The target, a PLAT domain-containing protein from Chitinophaga (possibly one domain of it): MMKHTLRVPGKALLATALFGIFLAACNDDDSPTPPPKRTKEYAFTVSTGTGGGKVTAKELTDSTFDLILRIDKSTRDTTYKFDLYKGKKEDGTLELFQTIGSIKSETTGAAIEAKWAGVKSVTVDGVTKKFNYDSLLKYKAFARVAFVRKDVTPNKDSIVAIGNIGGSAQ

The starting nanobody, numbered sequentially along its chain: DVQLQASGGGSVQAGGSLRLSCVASQNISDLFSMGWYRQVPGSQRERVALILGFFASYAGSVEGRFTISRDNAKNSIYLQMNNLKPEDSAVYYCRAVVLDIYWGQGTQVTVSS

Structure prediction before any mutation:
Amino acid sequence: MMKHTLRVPGKALLATALFGIFLAACNDDDSPTPPPKRTKEYAFTVSTGTGGGKVTAKELTDSTFDLILRIDKSTRDTTYKFDLYKGKKEDGTLELFQTIGSIKSETTGAAIEAKWAGVKSVTVDGVTKKFNYDSLLKYKAFARVAFVRKDVTPNKDSIVAIGNIGGSAQ
Amino acid sequence: DVQLQASGGGSVQAGGSLRLSCVASQNISDLFSMGWYRQVPGSQRERVALILGFFASYAGSVEGRFTISRDNAKNSIYLQMNNLKPEDSAVYYCRAVVLDIYWGQGTQVTVSS
């Protein structure tokens, strides 16, 4: 609607009234229009055969966001773990920040993804803190996708994608 | 505990090459963060190269000259060092991270002018 009323123009059309349009008069509402919701993409560095991949942050509200970790090609009957670690991938540390998901591929060559959905807070050592889209952009982390092979001894896990996100990607 | 044994150091003329090896006491996997660090007396230990699965990264001063690699079947990582410069002279340490950090004993690299 117009809101109200319509827009416009104004006027003008219409006419008369239509003018209605109008013009008018506008008891203009000075309330700010909400800003557009933001999206940020981070590239994965991927292993041979993975094809590509990315991490996408999508702002949902002022206080919530989605984070989507995607790889472009997977292997059937392989389970992929999607995790966030603190710091940069170049630091050589392996301190877990957040587990996102564990996804079994059903089709060789298919893309797979895991979503950290509707995020508004994080819990660290029993303490819950607000964590919104802006928090993500500043937080130093990297994402890692690995598959698990438990059909042999010892286990033959492999990393297929890794990439800095948030503050680590600056 | 992971024990690491580094080897392959030595003396070489500037422009020469060396290959360092590091053997772990237990099976390693692509999920281990493995790397090479170096130290000269009076300075902090600095990262030279890191490998985490397929991902490798290098200090800017060695990029294009050094290559890190791993052979999980031999529980080993390697550092191929080409076009060596006197500034590369240091004790080189291998490093492993899983939950804890493990260091090798170091191997000396000396590059003459």

The target's site combined a helical turn at Lys89 to Asp91, the following loop from Gly92 to Leu94, another loop from Thr45 to Ser47, and a largely hydrophobic strand from Ile159 to Ile162, with Lys156 nearby. The nanobody's CDR2 lay across it through Leu50, Leu52, Phe54 and Phe55. In CDR1, Ser33 hydrogen-bonded to the backbone of target Gly92, while Asp30 and Leu31 rested on target residues 157 to 159.

All structures and binding effects here were predicted, and none was measured. Each mutant was built on and compared with the parent, meaning the best design up to that point.

Changing Ser57 to Arg and Val97 to Ala made predicted binding much weaker, and the starting design remained the parent. In CDR2, Ser57 had only grazed target Glu90, and in CDR3, Val97 had grazed target Gly92 and Leu94. The mutant could not be placed reliably, and such light contacts did not explain the loss.

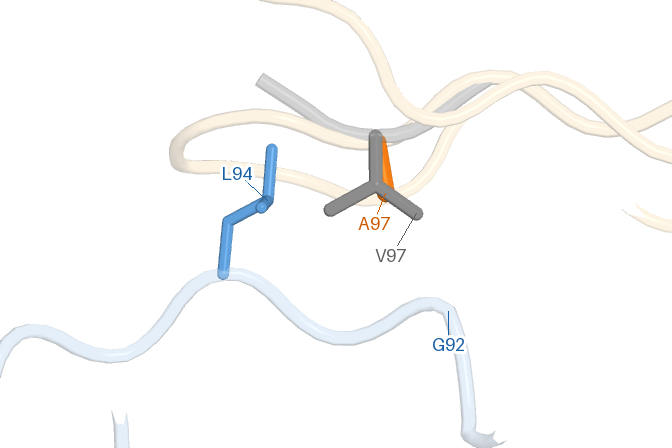
Val97 to Ala near target Gly92 and Leu94, overlaid on the parent's pose, with the old side chain gray, the new one orange and the target blue. Each close-up shows one of several predicted models, with close polar atoms joined by dashes; the text goes by what most predictions agree on, which may be fewer bonds.

Phe55 to Trp with Ser57 to Leu was expected to hurt badly and was dropped. Phe55 had lain against target Lys89, Glu90 and Ile162. The larger indole kept Ile162 but otherwise met target Thr45, Val46 and Ile159, while Leu57 leaned on Glu90. The nanobody shifted, bringing its Phe32 onto the Gly92 loop and pulling Asp30 and Leu31 away. The added bulk may have been hard to seat.

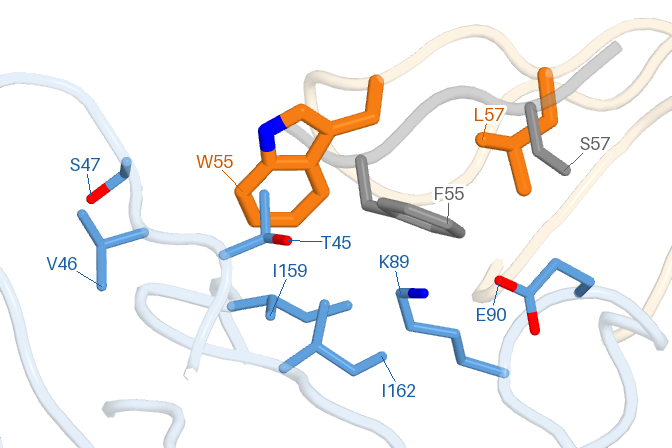
Phe55 to Trp and Ser57 to Leu, with target Thr45, Lys89, Glu90, Ile159 and Ile162.

Predicted binding was stronger with Ile28 to Val, Phe32 to Tyr and Ala56 to Ile, and this mutant became the parent. Positions 28 and 56 made no lasting contact before or after. Phe32 had made none either, but Tyr32 covered target Gly92, Thr93 and Leu94, where a flat ring could fit against the glycine backbone. The pose moved, giving up the Asp30 and Leu31 contacts. In exchange, the nanobody's framework Arg47 reached target Glu90, its Arg95 hydrogen-bonded to the backbone of target Asp91, and its Ile101 met target Thr93. Tyr32 was a plausible contributor, though it was not tested alone.

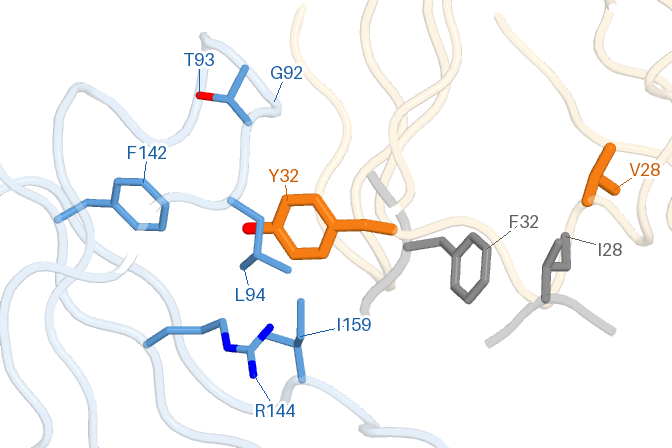
Phe32 to Tyr and Ile28 to Val, with target Gly92, Thr93, Leu94 and Ile159.

Leu52 to Ile together with Leu99 to Arg was expected to help, and both were carried forward. Leu52 had touched target Ile159 and Ile162, whereas the beta-branched Ile52 touched only Ile162. In CDR3, Leu99 had skimmed target Leu94, and Arg99 found no steady partner. Elsewhere, the nanobody's Ser29 gained a hydrogen bond to target Lys156 and its Phe55 left target Glu90. Since the mutated residues themselves lost contacts, any benefit was probably indirect.

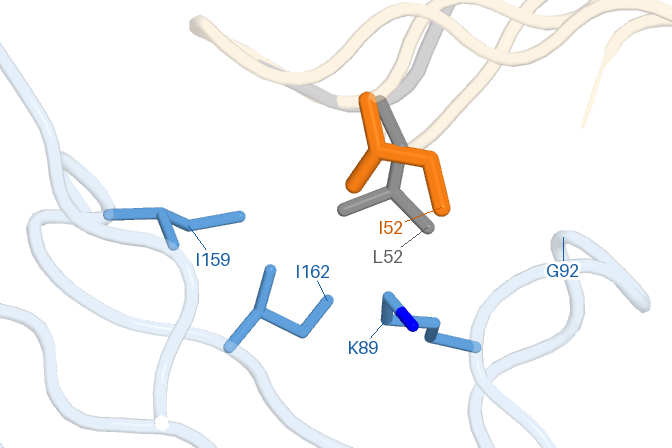
Leu52 to Ile, with target Lys89, Gly92, Ile159 and Ile162.

With Ser29 to Val and Asp30 to Asn, predicted binding fell sharply, so the parent stood. Ser29 had hydrogen-bonded to target Lys156 through both side chain and backbone, and Asp30 had formed a salt bridge with the same lysine. Val29 lost contact, and the neutral Asn30 merely brushed target Asp157. Tyr32 also came off the target's Gly92 loop, although Arg95 gained a bond there. Removing both partners of the lysine likely loosened CDR1.

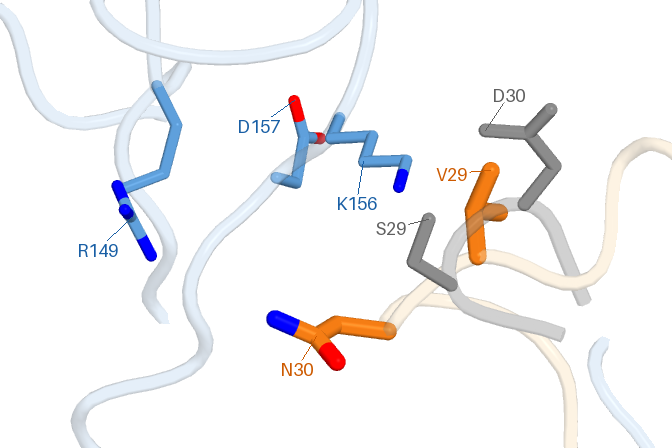
Asp30 to Asn and Ser29 to Val near target Arg149, Lys156 and Asp157, with the parent overlaid on the new pose.

Ser29 to Gln paired with Ser57 to Glu was set aside as much weaker in predicted binding. The longer Gln29 gave up the bonds to target Lys156 and only skimmed target Arg149. Glu57 pressed a negative charge against target Glu90, where repulsion was likely. The nanobody's Ile52 and Phe55 both lost target Ile162 as well.

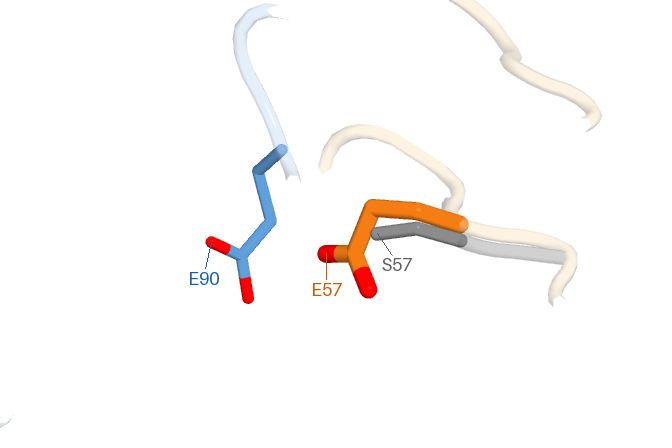
Ser57 to Glu beside target Glu90.

The combination of Asp30 to Glu, Tyr32 to Asn and Phe54 to Ser was expected to do great harm and was not kept. It lengthened the acid that paired with target Lys156 and removed two aromatic rings. Tyr32 had covered the target's Gly92 loop and Ile159, while Phe54 had spanned target Thr45 to Ser47 and Ile159 to Ala161. No dependable pose emerged, plausibly because small polar groups could not replace so much buried surface.

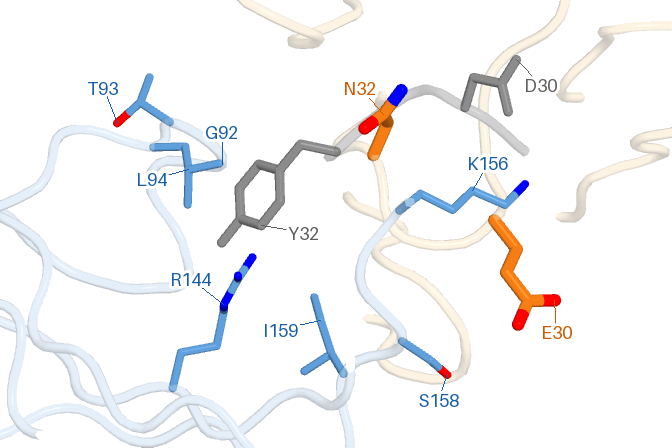
Tyr32 to Asn and Asp30 to Glu, overlaid on the parent's pose, with target Gly92, Leu94, Lys156 and Ile159.

Mutating Ser33 to Asn and Arg95 to Gln greatly weakened predicted binding, leaving the parent in place. Ser33 had bonded to the backbone of target Gly92, but Asn33 bonded to that of Thr93 instead. Gln95, shorter than arginine, lost the bond to target Asp91. The pose shifted, returning Leu31 to the target at the cost of the Ser29 bond and part of Tyr32's footing. The replacement hydrogen bond apparently did not compensate.

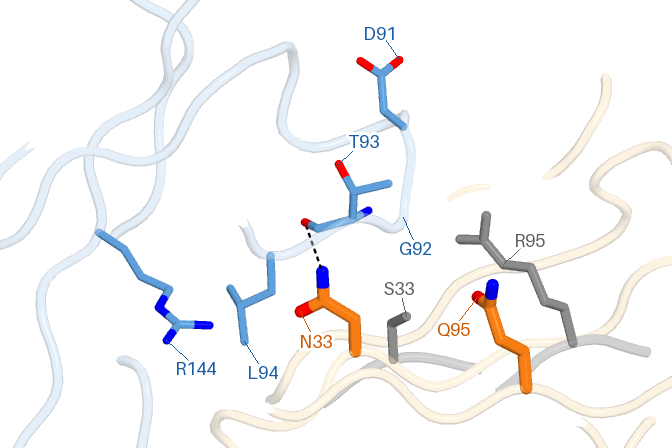
Ser33 to Asn and Arg95 to Gln along target Asp91 to Leu94.

Ile52 to Val with Arg95 to Lys was expected to hurt, and neither was retained. One carbon shorter, Val52 barely reached target Ile159 and Ile162. Lys95 preserved the positive charge but lost the hydrogen bond to the backbone of target Asp91, suggesting that arginine's reach and shape mattered beyond its charge. Phe55 regained target Glu90 without rescuing the mutant.

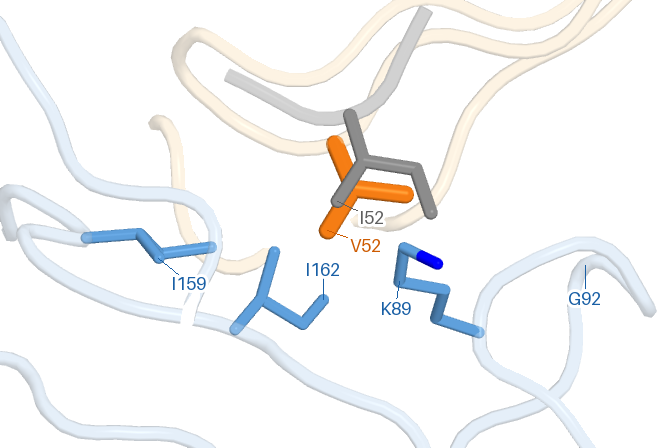
Ile52 to Val, with target Lys89, Gly92, Ile159 and Ile162.

Predicted binding was far weaker after Ser29 to Ala and Arg95 to Asn, and the parent was kept. Ala29, lacking the hydroxyl, only brushed target Lys156. Asn95 no longer reached target Asp91 or any other steady partner. The mutant had thus lost polar attachments in both CDR1 and CDR3, and their separate costs could not be told apart.

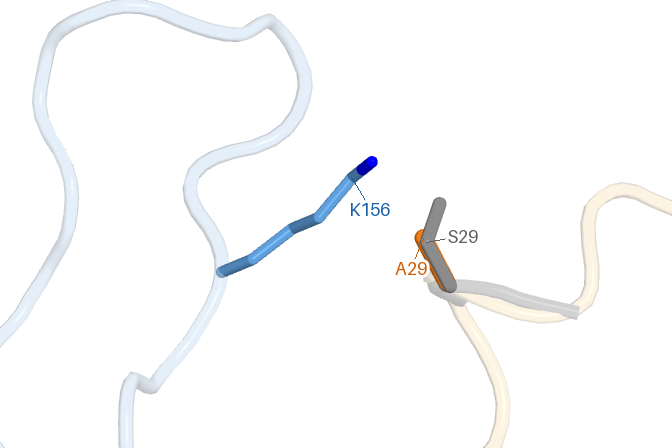
Ser29 to Ala beside target Lys156.

Ser33 to Arg plus Phe55 to Ser brought a steep drop in predicted binding and went no further. The first put a long, charged side chain where serine had fitted closely against target Gly92. The second removed the ring lying on target Thr45, Lys89 and Ile162. The mutant had no trustworthy pose, so crowding at one position and a gap at the other were only inferences.

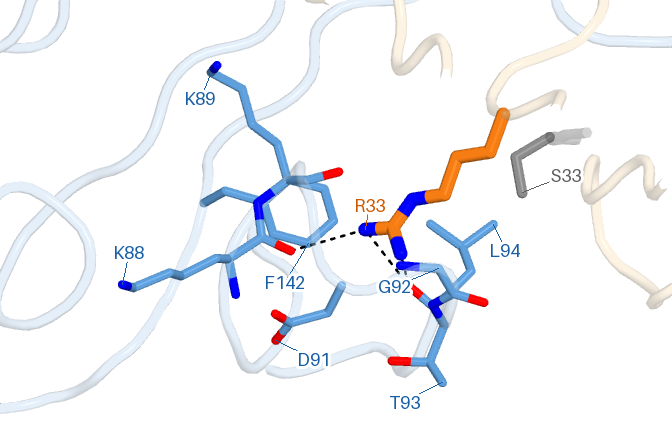
Ser33 to Arg, with target Lys89, Asp91, Gly92, Thr93 and Leu94.

Ser33 to Thr and Phe55 to Val were together expected to hurt severely, and the parent was unchanged. Thr33 still touched target Gly92 but, despite its hydroxyl, no longer bonded to it, perhaps because the extra methyl altered the fit. Val55 kept only target Thr45, falling short of Lys89 and Ile162. Arg95 gained a bond to the Gly92 backbone, but Ser29 lost target Lys156 and Ile52 lost target Ile162.

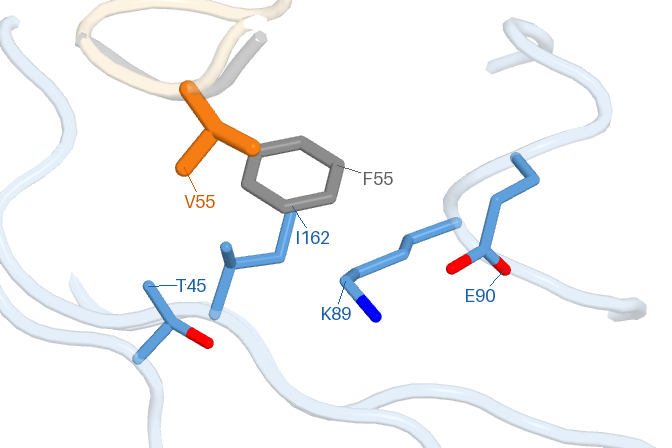
Phe55 to Val, with target Thr45, Lys89, Glu90 and Ile162.

A mutant carrying Tyr32 to Gln, Ser33 to Asp and Leu50 to Ala had much weaker predicted binding and was discarded. All three original residues had touched target Gly92, and Leu50 had also lain against target Glu90. No reliable pose was found. Stripping the nonpolar cover from this loop, while adding an acid near the target's Glu90 and Asp91, probably made a poor match.

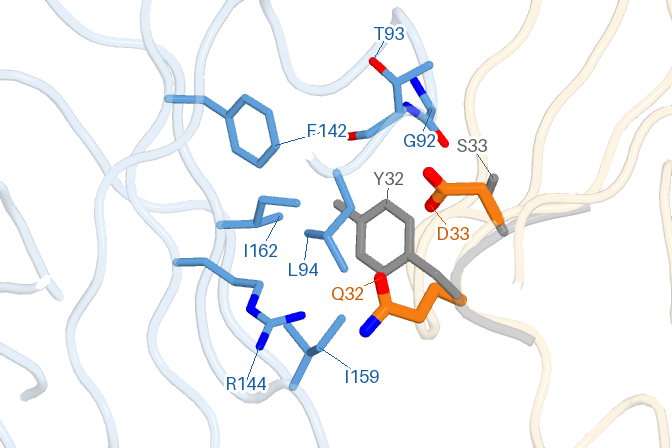
Tyr32 to Gln and Ser33 to Asp, overlaid on the parent's pose, with target Gly92, Thr93, Leu94 and Ile159.

Leu31 to Phe with Gly53 to Ser strengthened predicted binding, making this the new parent. Position 31 had no steady target contact with either side chain. Gly53 had had none, but Ser53 rested against target Ile159, and the neighboring Phe55 recovered target Glu90. The serine may have filled a small gap or steadied CDR2, although an indirect effect of Phe31 could not be excluded.

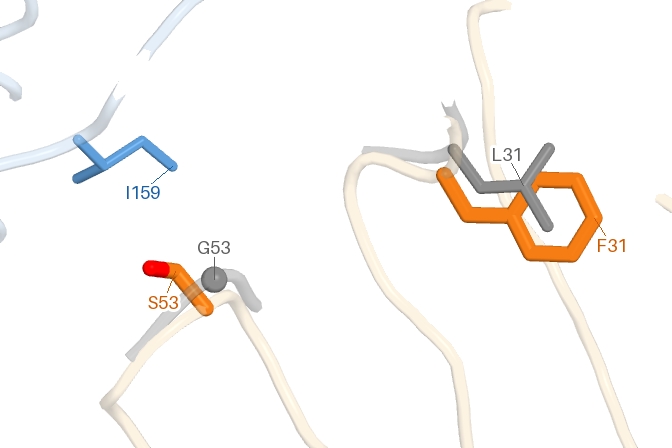
Gly53 to Ser and Leu31 to Phe, with target Ile159.

Tyr32 to Leu alongside Val97 to Ser was expected to hurt a great deal and was not adopted. Of the target residues beneath Tyr32, Leu32 kept only Leu94, losing Gly92, Thr93 and Ile159. Ser97 grazed target Gly92, where valine had also grazed Thr93, and Ile52 slipped off target Ile162. The shrunken footprint suggested that position 32 needed a broad ring as well as hydrophobicity.

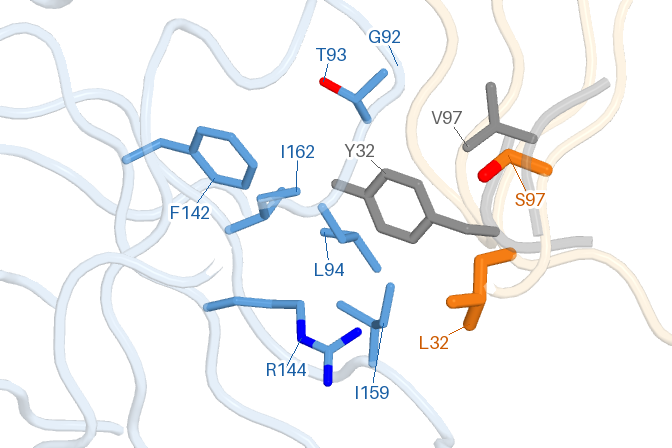
Tyr32 to Leu and Val97 to Ser, with target Gly92, Thr93, Leu94, Ile159 and Ile162.

Ile52 to Arg and Phe54 to Asn left predicted binding far weaker, and the parent held. Ile52 had sat on target Ile162, and Phe54 had bridged the target's Thr45 loop to Ile159 and Val160. The mutant could not be positioned with confidence. A charge and an amide were presumably poor substitutes on this largely nonpolar surface.

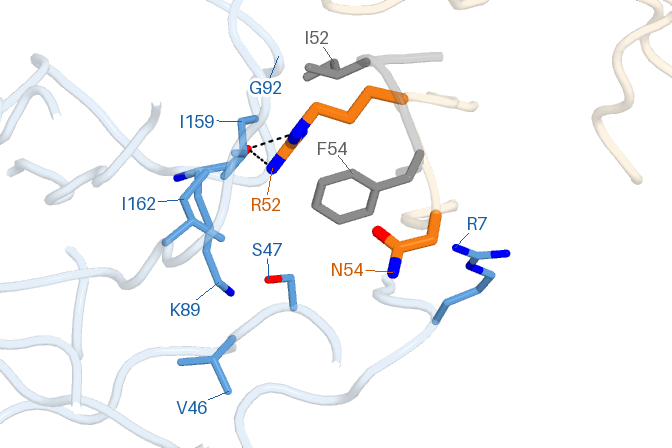
Phe54 to Asn and Ile52 to Arg, with target Val46, Ser47, Ile159 and Ile162.

The best design overall carried Ile28 to Val, Leu31 to Phe, Phe32 to Tyr, Leu52 to Ile, Gly53 to Ser, Ala56 to Ile and Leu99 to Arg. Its interface was modelled with confidence, and its predicted binding was far stronger than that of the starting design.

Its sequence: DVQLQASGGGSVQAGGSLRLSCVASQNVSDFYSMGWYRQVPGSQRERVALIISFFISYAGSVEGRFTISRDNAKNSIYLQMNNLKPEDSAVYYCRAVVRDIYWGQGTQVTVSS

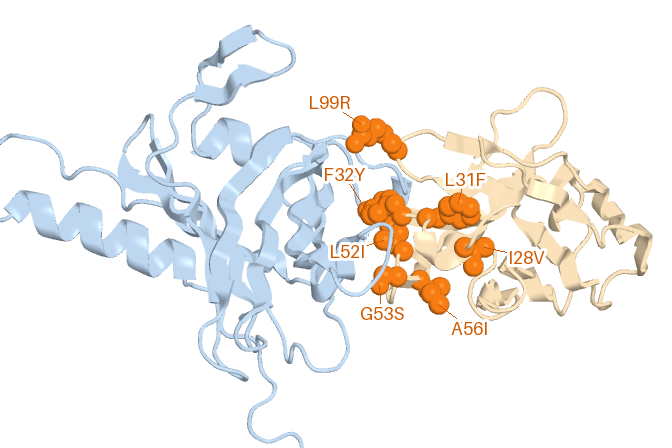
The final complex, with the target pale blue, the nanobody pale orange and the side chains changed from the start as orange spheres.

No mutation was tested alone, so the preferences of individual positions remained inferences. The predictions favored a hydrophobic CDR2, with Phe54 between the target's Thr45 loop and Ile159 strand, Phe55 on target Lys89, Glu90 and Ile162, Ile52 on Ile162, and a small Ser53 beside Ile159. Over the target's Asp91 to Leu94 stretch, they favored the ring of Tyr32 and the nonpolar cover of Leu50, with Ser33 and Arg95 hydrogen-bonding to the backbone and Arg47 and Ile101 in support. Target Lys156 was best served by the short hydroxyl side chain of Ser29. The nanobody's Asp30 was also retained, though its salt bridge was not among the final contacts.

The predictions disfavored mutants that replaced the rings at nanobody positions 32, 54 or 55 with smaller groups, enlarged Phe55, or shortened or charged Ile52. They also disfavored every mutant that altered Ser29, Ser33 or Arg95, even conservatively, or that put a larger residue at position 57, including an acid facing target Glu90.